# Mutating a minibinder against Thiocystis SufE

The target is a SufE protein from Thiocystis, probably involved in Fe-S center assembly.

Target sequence: MRHDDIQEIIDNFELLGDWDQRYQYLVELGERMPRMPVEDKTDANRVMECMSLVHVAAHPDPDRRGHLFYTGDCDTAIIKGVVALLVELFSGKTPADIESLDVDDLFKGLRLEEHLSPNRHVGVYAIVNKMKRQAQG

Starting minibinder: RRLSEDEIWDRYADAWKANPTYAQILDIEEELREMERWRRENPDRPFSEKQEELYEELKERLRRLRREAAQ

Folding the sequences together gives this model.
């Protein structure tokens, strides 16, 4: 399941062709991400290590005990798209499944390493680490 | 175990330097604005040497990509 979810995202990206098309898809994912409630946009939910203004929040699923869902937002187009991917990937899972997610496979499959600066990667790892910490507590 | 900021920079610097793309104009413009905002909001923390090098490289890459796009 966890491996299949990451592979499914990668497979969909491979259908899109070159990086210009994949970039545009990430931007569109960010634009279509459900609006984060203003009460979730607290300093505690801000990813301080990221130069982009990023908020992420974990919530217990009231209908599925032991599962979480996430909300997120960002003020820059490409990182908002990455947040949208992460929100979709992390939501609907238990804390144990979230802890075991290997997002390095995702980022390598999307070829983010050659298209995002090292500074942008610092921000993306910070987002992942915060989402995993939120699942623990 | 979480990667430190230095470990992330070490892992990704070489790969990023290898490939310009046209989509990078929009992303570089956003990253420059973010770095400038971050510097304004954190006046007690000057850019590290790596961050200064990135900032200058982004400006030079943006100039090059804009020139190529105009041809």
């Amino acid at each position: 399941m966890r491996h299949d979810d990451i592979q499914e995202i990668i497979d969909n990206f491979e259908l899109l062709g070159d990086w210009d098309q994949r970039y545009q898809y990430l931007v569109e994912l960010g634009e279509r991400m459900p609006r984060m409630p203003v009460e979730d946009k607290t300093d505690a939910n801000r990813v301080m290590e990221c130069m982009s203004l990023v908020h992420v929040a974990a919530h217990p699923d009231p209908d599925r005990r032991g599962h979480l869902f996430y909300t997120g937002d960002c003020d820059t187009a490409i990182i908002k798209g990455v947040v949208a991917l992460l929100v979709e990937l992390f939501s609907g899972k238990t804390p144990a499944d979230i802890e075991s997610l290997d997002v390095d496979d995702l980022f390598k499959g999307l070829r983010l390493e050659e298209h995002l600066s090292p500074n942008r990667h610092v921000g993306v790892y910070a987002i992942v680490n915060k989402m995993k910490r939120q699942a623990q507590g | 175990r979480r990667l430190s900021e230095d470990e992330i920079w070490d892992r990704y610097a070489d790969a990023w330097k290898a490939n310009p793309t046209y989509a990078q104009i929009l992303d570089i413009e956003e990253e420059l604005r973010e770095m400038e905002r971050w510097r304004r909001e954190n006046p007690d923390r000057p850019f590290s040497e790596k961050q200064e090098e990135l900032y200058e490289e982004l400006k030079e890459r943006l100039r090059r990509l804009r020139r190529e796009a105009a041809q």

All structures and binding outcomes here were computed, and none was measured in an experiment.

## The binder's N-terminal end and first connecting loop

The first mutant of the binder, R2I/W9L/W16N, ranked lower than the starting design, which remained the reference. Its position on the target was too uncertain to read contacts from. In helix 1, Trp9 had covered target Pro118 and Asn119, and Trp16 the stretch from His115 to Pro118, so shrinking both may have removed too much surface.

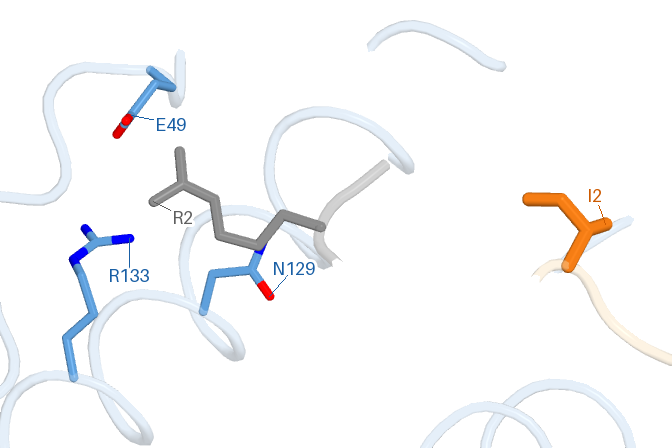
R2I, overlaid on the earlier pose near target Asn129 and Arg133, with the old side chain gray, the new one orange and target residues blue. Only one of the repeated predictions is pictured each time, with dashes for its possible hydrogen bonds; the text counts only contacts that most of the models share.

L3I/E5L/E31Q also scored below the reference, again without a reliable placement. Leu3 and Glu5 had rested against target Tyr125 and Val122. Glu31, in helix 2, had hydrogen-bonded to target Ser117 beside Arg120, where a neutral amide may be a poorer partner.

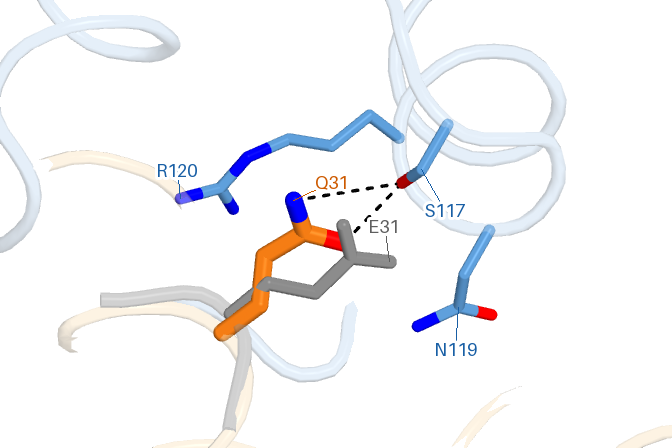
E31Q with target Ser117, Asn119 and Arg120.

L3A/T21S/A23G was predicted to boost binding and became the reference. Ala3 lost target Tyr125, loop residue Gly23 gave up target Asp20 and Tyr23, and Ser21 stayed peripheral. These losses do not explain the gain, although Glu31 acquired a hydrogen bond to target Asn119.

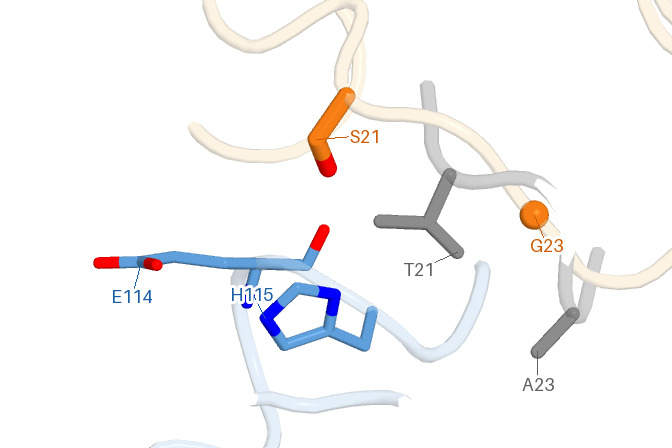
A23G and T21S near target Glu114 and His115, with the old binder overlaid on the new pose.

R2K/L26A/E31R ranked far lower and could not be placed with confidence. Leu26 had only grazed target Tyr23, whereas Glu31 had formed a salt bridge with target Arg120. Setting one arginine against another was a plausible cause.

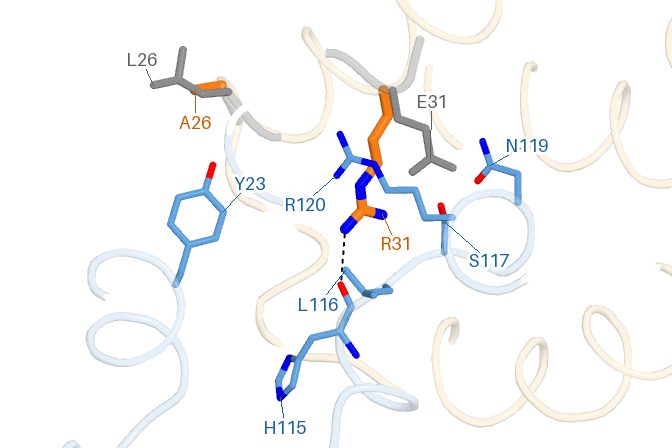
E31R and L26A with target Tyr23, Ser117, Asn119 and Arg120.

R2E/S21T/G23A was predicted to bind more weakly than the reference. Glu2 turned a like-charge encounter with target Arg133 into a salt bridge, and the reverted loop regained target Asp20 and Tyr23. However, binder Asp27 lost its backbone hydrogen bond to target Arg120. Added peripheral contacts did not guarantee a better design.

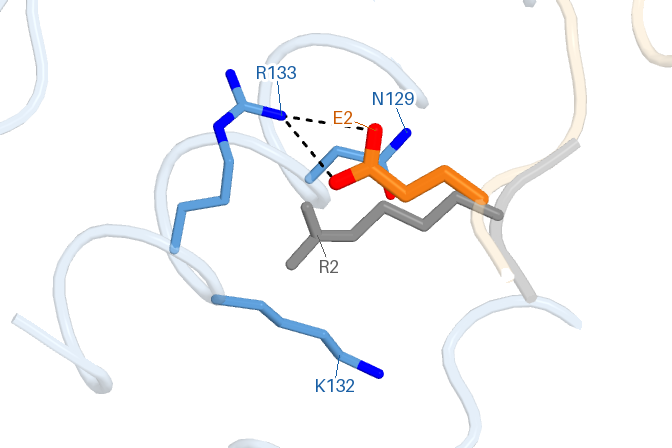
R2E with target Asn129, Lys132 and Arg133.

## Helix 2 and the surface around target Arg120

A3L/E34D scored above the reference and replaced it. Leu3 recovered target Tyr125. The shorter Asp34 kept its hydrogen bond to target Ser52 and its salt bridge with Arg120, while exchanging Thr76 for Met51. Either mutation could have supplied the gain.

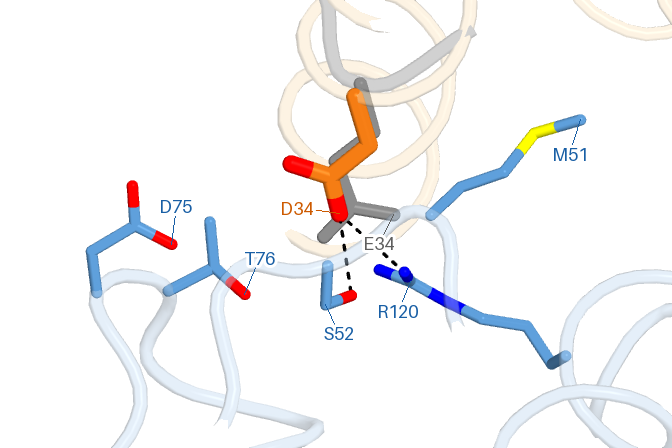
E34D with target Met51, Ser52, Asp75, Thr76 and Arg120.

D27Y/R37W/Q51F was predicted to diminish binding sharply. The aromatic rings found target Tyr23, Met51 and Leu53, but the salt bridges from Asp27 to target Arg120 and from Arg37 to target Asp75 disappeared. Nonpolar contact apparently could not replace those charge pairs.

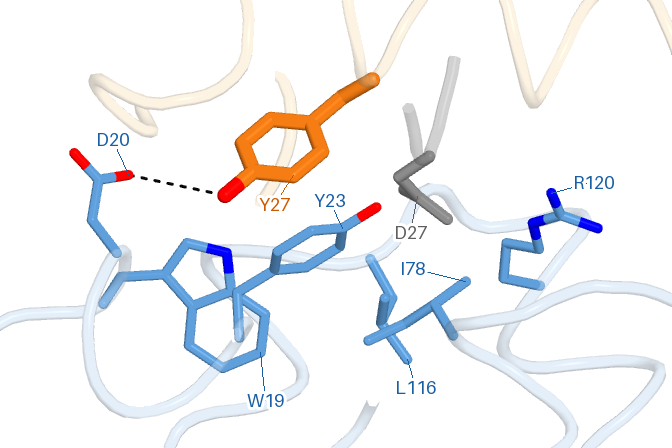
D27Y with target Tyr23, Ile78 and Arg120.

N19D/E31P/L54V fell far below the reference too. Pro31 lacked the hydrogen bonds to target Ser117 and Asn119, and proline may also have strained helix 2. Asp19 left target Glu114, while Val54, in helix 3, touched target Pro118 instead of Ser117 and Asn119.

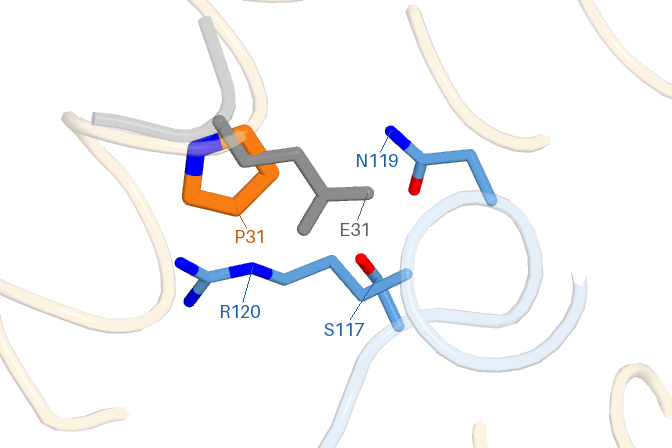
E31P with target Ser117, Asn119 and Arg120.

G23S/E31D ranked about level with the reference and was not carried forward. Ser23 made no lasting contact. Asp31 preserved the hydrogen bonds to target Ser117 and Asn119 and formed a salt bridge with Arg120. Considering the glutamine, arginine and proline mutants, charge seemed to matter more here than length.

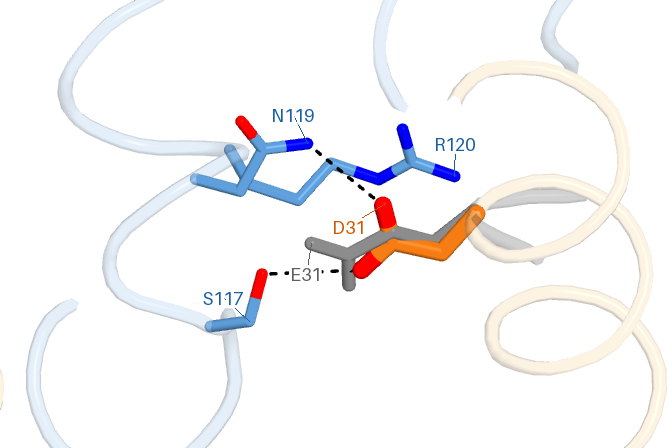
E31D with target Ser117, Asn119 and Arg120.

For L3A/E30D/L54G, predicted binding was much weaker. Glu30 had hydrogen-bonded to the backbone of target Ala77 and Ile78, whereas Asp30 touched only Thr76, suggesting that this position needed reach as well as charge. Ala3 and Gly54 also lost their target contacts, so the blame could not be assigned to one mutation.

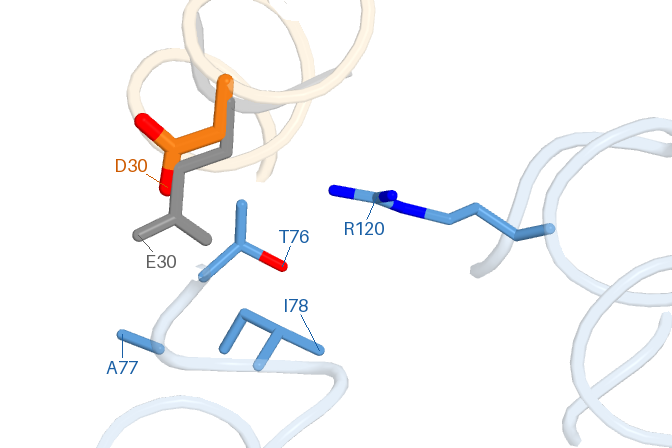
E30D with target Thr76, Ala77, Ile78 and Arg120.

## Helix 1 and the target stretch from Glu113 to Tyr125

Y12M/W16Y/Q24L scored below the reference. Tyr16 kept the tryptophan's neighbors, and Leu24 added contact with target Asp20. Met12 occupied the same site as the tyrosine but lost its hydrogen bond to target Tyr125, as did binder Arg11. Those polar losses may explain the decline.

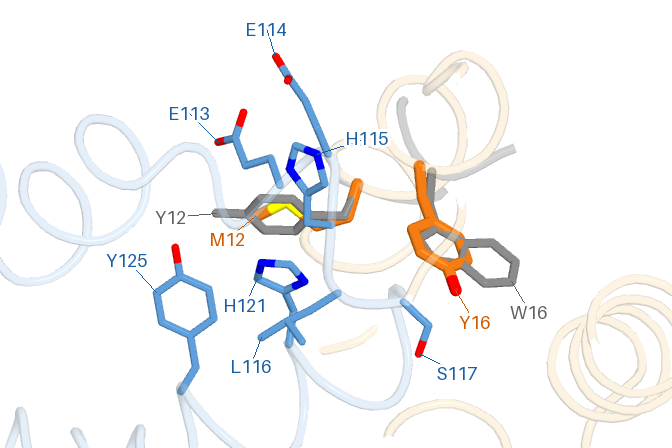
W16Y and Y12M with target Glu113, His115, Leu116, Ser117, His121 and Tyr125.

W16F/Q24F left predicted binding essentially unchanged, and the reference stood. Phe16 retained target Ser117 and Pro118 while releasing His115 and Leu116, and Phe24 added target Asp20. Binder Arg33 gained a salt bridge with target Asp75, perhaps offsetting losses at binder Asp27 and Glu30. A smaller ring at position 16 appeared tolerable.

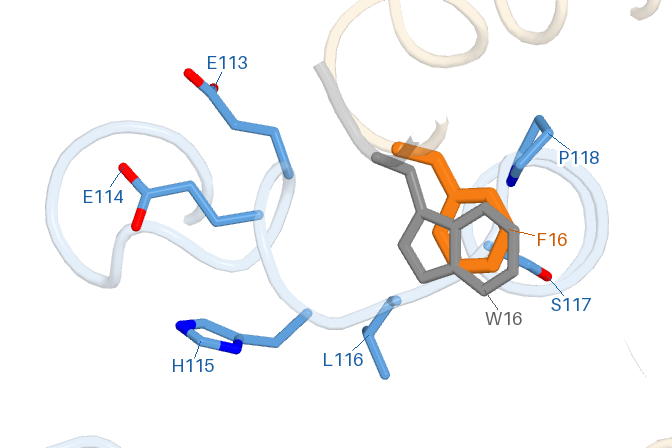
W16F with target His115, Leu116, Ser117 and Pro118.

W9I/A15P/Y22R ranked higher and became the reference. Ile9 kept target Pro118 and traded Asn119 for Val122, a reasonable match for a branched hydrocarbon side chain. Pro15 touched target Glu114 but no longer Glu113, and Arg22 only brushed target Asp20. The gain came despite binder Arg11 losing its salt bridge with target Asp104.

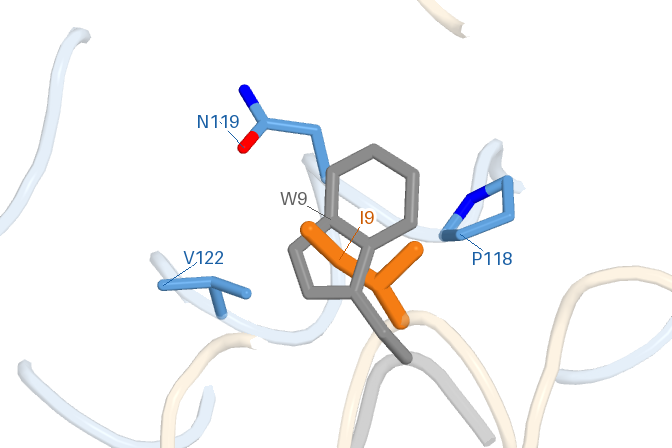
W9I with target Pro118, Asn119 and Val122.

E5A/K17R was predicted to bind more tightly still and took over as the reference. Ala5 still met target Val122, without bringing a charge to that nonpolar side chain. Arg17, like the lysine, had no persistent target contact. Elsewhere, Arg11 regained target Asp104 and Arg22 settled against target Glu114, so the benefit may have been partly indirect.

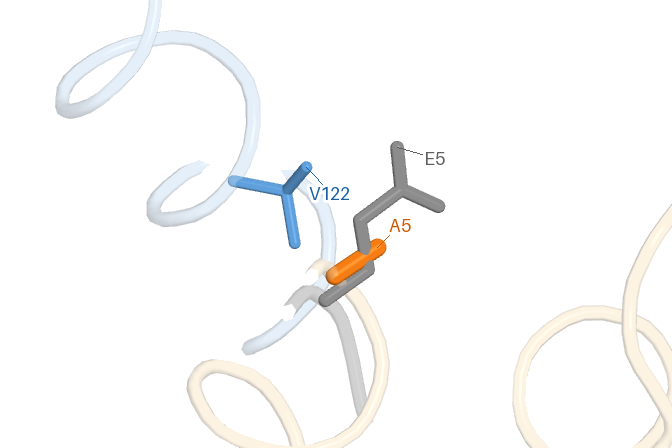
E5A with target Val122.

## The surface around target Met51, Ile78 and Arg120

A5R/E30R/Q51R ranked far lower, and no dependable pose emerged. Arg5 replaced a small residue next to target Val122, and binder Gln51 had been marginal. Arg30 removed the carboxylate that had bonded to the backbone of target Ala77 and Ile78, a role arginine is poorly suited to fill.

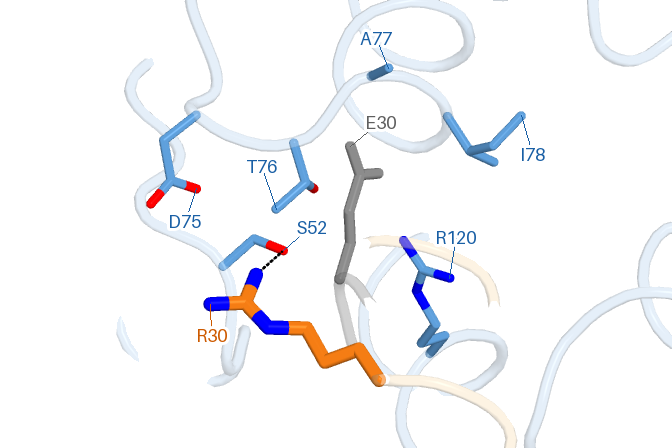
E30R with target Thr76, Ala77, Ile78 and Arg120.

A large drop in predicted binding accompanied D34L/M35D/L54F. Leu34 stayed against target Met51 and Ser52 but lost the Ser52 hydrogen bond and the Arg120 salt bridge. Asp35 scarcely reached target Met51, and Phe54 lost target Asn119. Removing the like charge near target Asp75 evidently did not compensate.

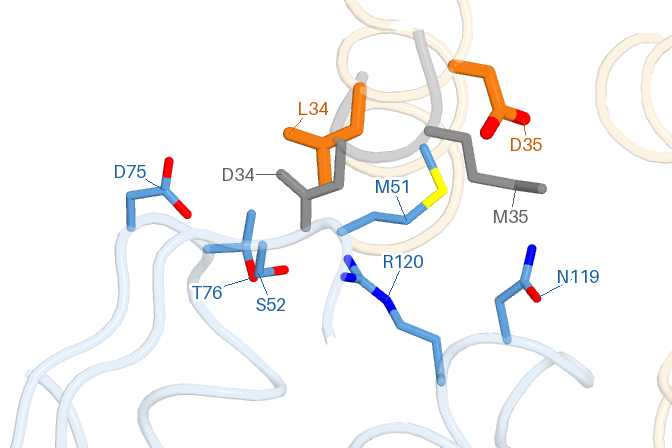
D34L and M35D with target Met51, Ser52, Asp75 and Arg120.

R22M/D27N scored far below the reference, although asparagine closely resembles aspartate in shape. Asn27 kept target Ile78 but lost both the salt bridge and the backbone hydrogen bond to Arg120. Met22 likewise gave up a salt bridge with target Glu114. As with the tyrosine mutant, the result suggested that position 27 needed its negative charge, though neither mutation was isolated.

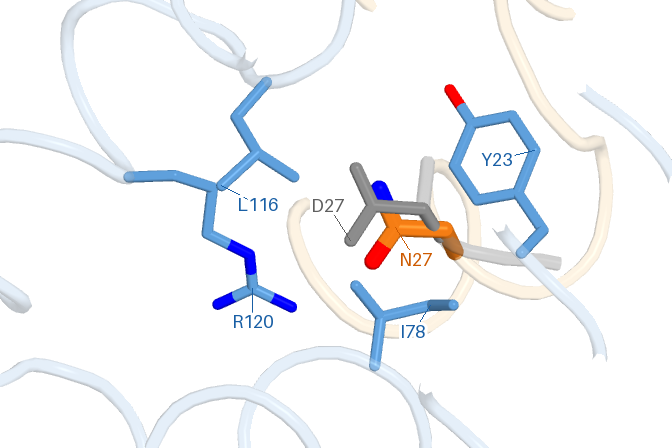
D27N with target Tyr23, Ile78 and Arg120.

Q24G/W38L/F47E was predicted to bind much more weakly. Gly24 lost target Tyr23, and Arg22 parted from target Glu114. Leu38 still touched target Met51, but Glu47, in the loop after helix 2, did not. Thinning the aromatic cover over that methionine probably contributed.

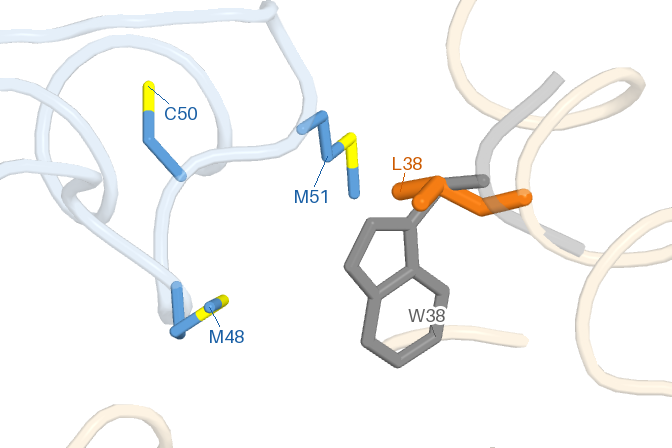
W38L with target Met48, Cys50 and Met51.

## The resulting complex

The best design was the E5A/K17R mutant, which also carried W9I, A15P, T21S, Y22R, A23G and E34D. It ranked far higher than the starting design, with a confidently predicted interface.

Its sequence: RRLSADEIIDRYADPWRANPSRGQILDIEEELRDMERWRRENPDRPFSEKQEELYEELKERLRRLRREAAQ

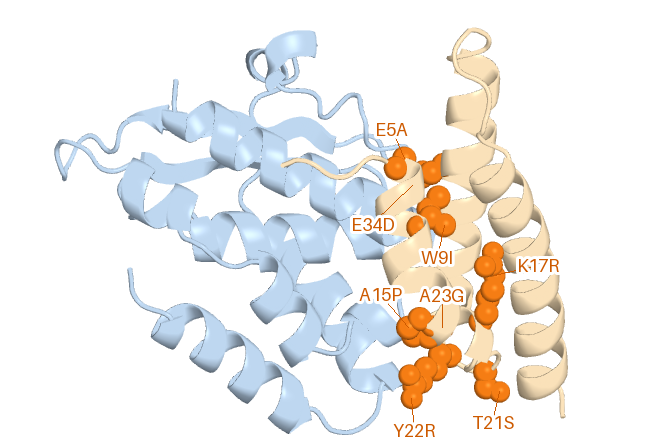
The whole final complex, with the target pale blue, the binder pale orange and side chains that differ from the start as orange spheres.

## What this target wants from a binder

Since mutations always came in groups, the preferences at single positions are inferences. Above all, the predictions favored an acidic face on helix 2, with binder Asp27, Glu31 and Asp34 gathered around target Arg120. Either acid served at positions 31 and 34, while position 30 favored glutamate, long enough to reach the backbone of target Ala77 and Ile78. Binder Arg37, Arg11 and Arg22 complemented target Asp75, Asp104 and Glu114.

Around these charges, the predictions favored nonpolar cover. Binder Leu3, Ala5, Ile8 and Ile9 lined target Pro118, His121, Val122 and Tyr125, with binder Tyr12 adding a hydrogen bond to Tyr125 and an aromatic residue at 16 covering Pro118. Binder Met35, Trp38 and Phe47 surrounded target Met51, and Leu54 sat against target Asn119, a contact that valine, glycine and phenylalanine all lost.

The predictions argued against neutralizing or reversing the helix 2 acids, putting proline at position 31, shortening Glu30, or placing acidic residues in the cover over target Met51.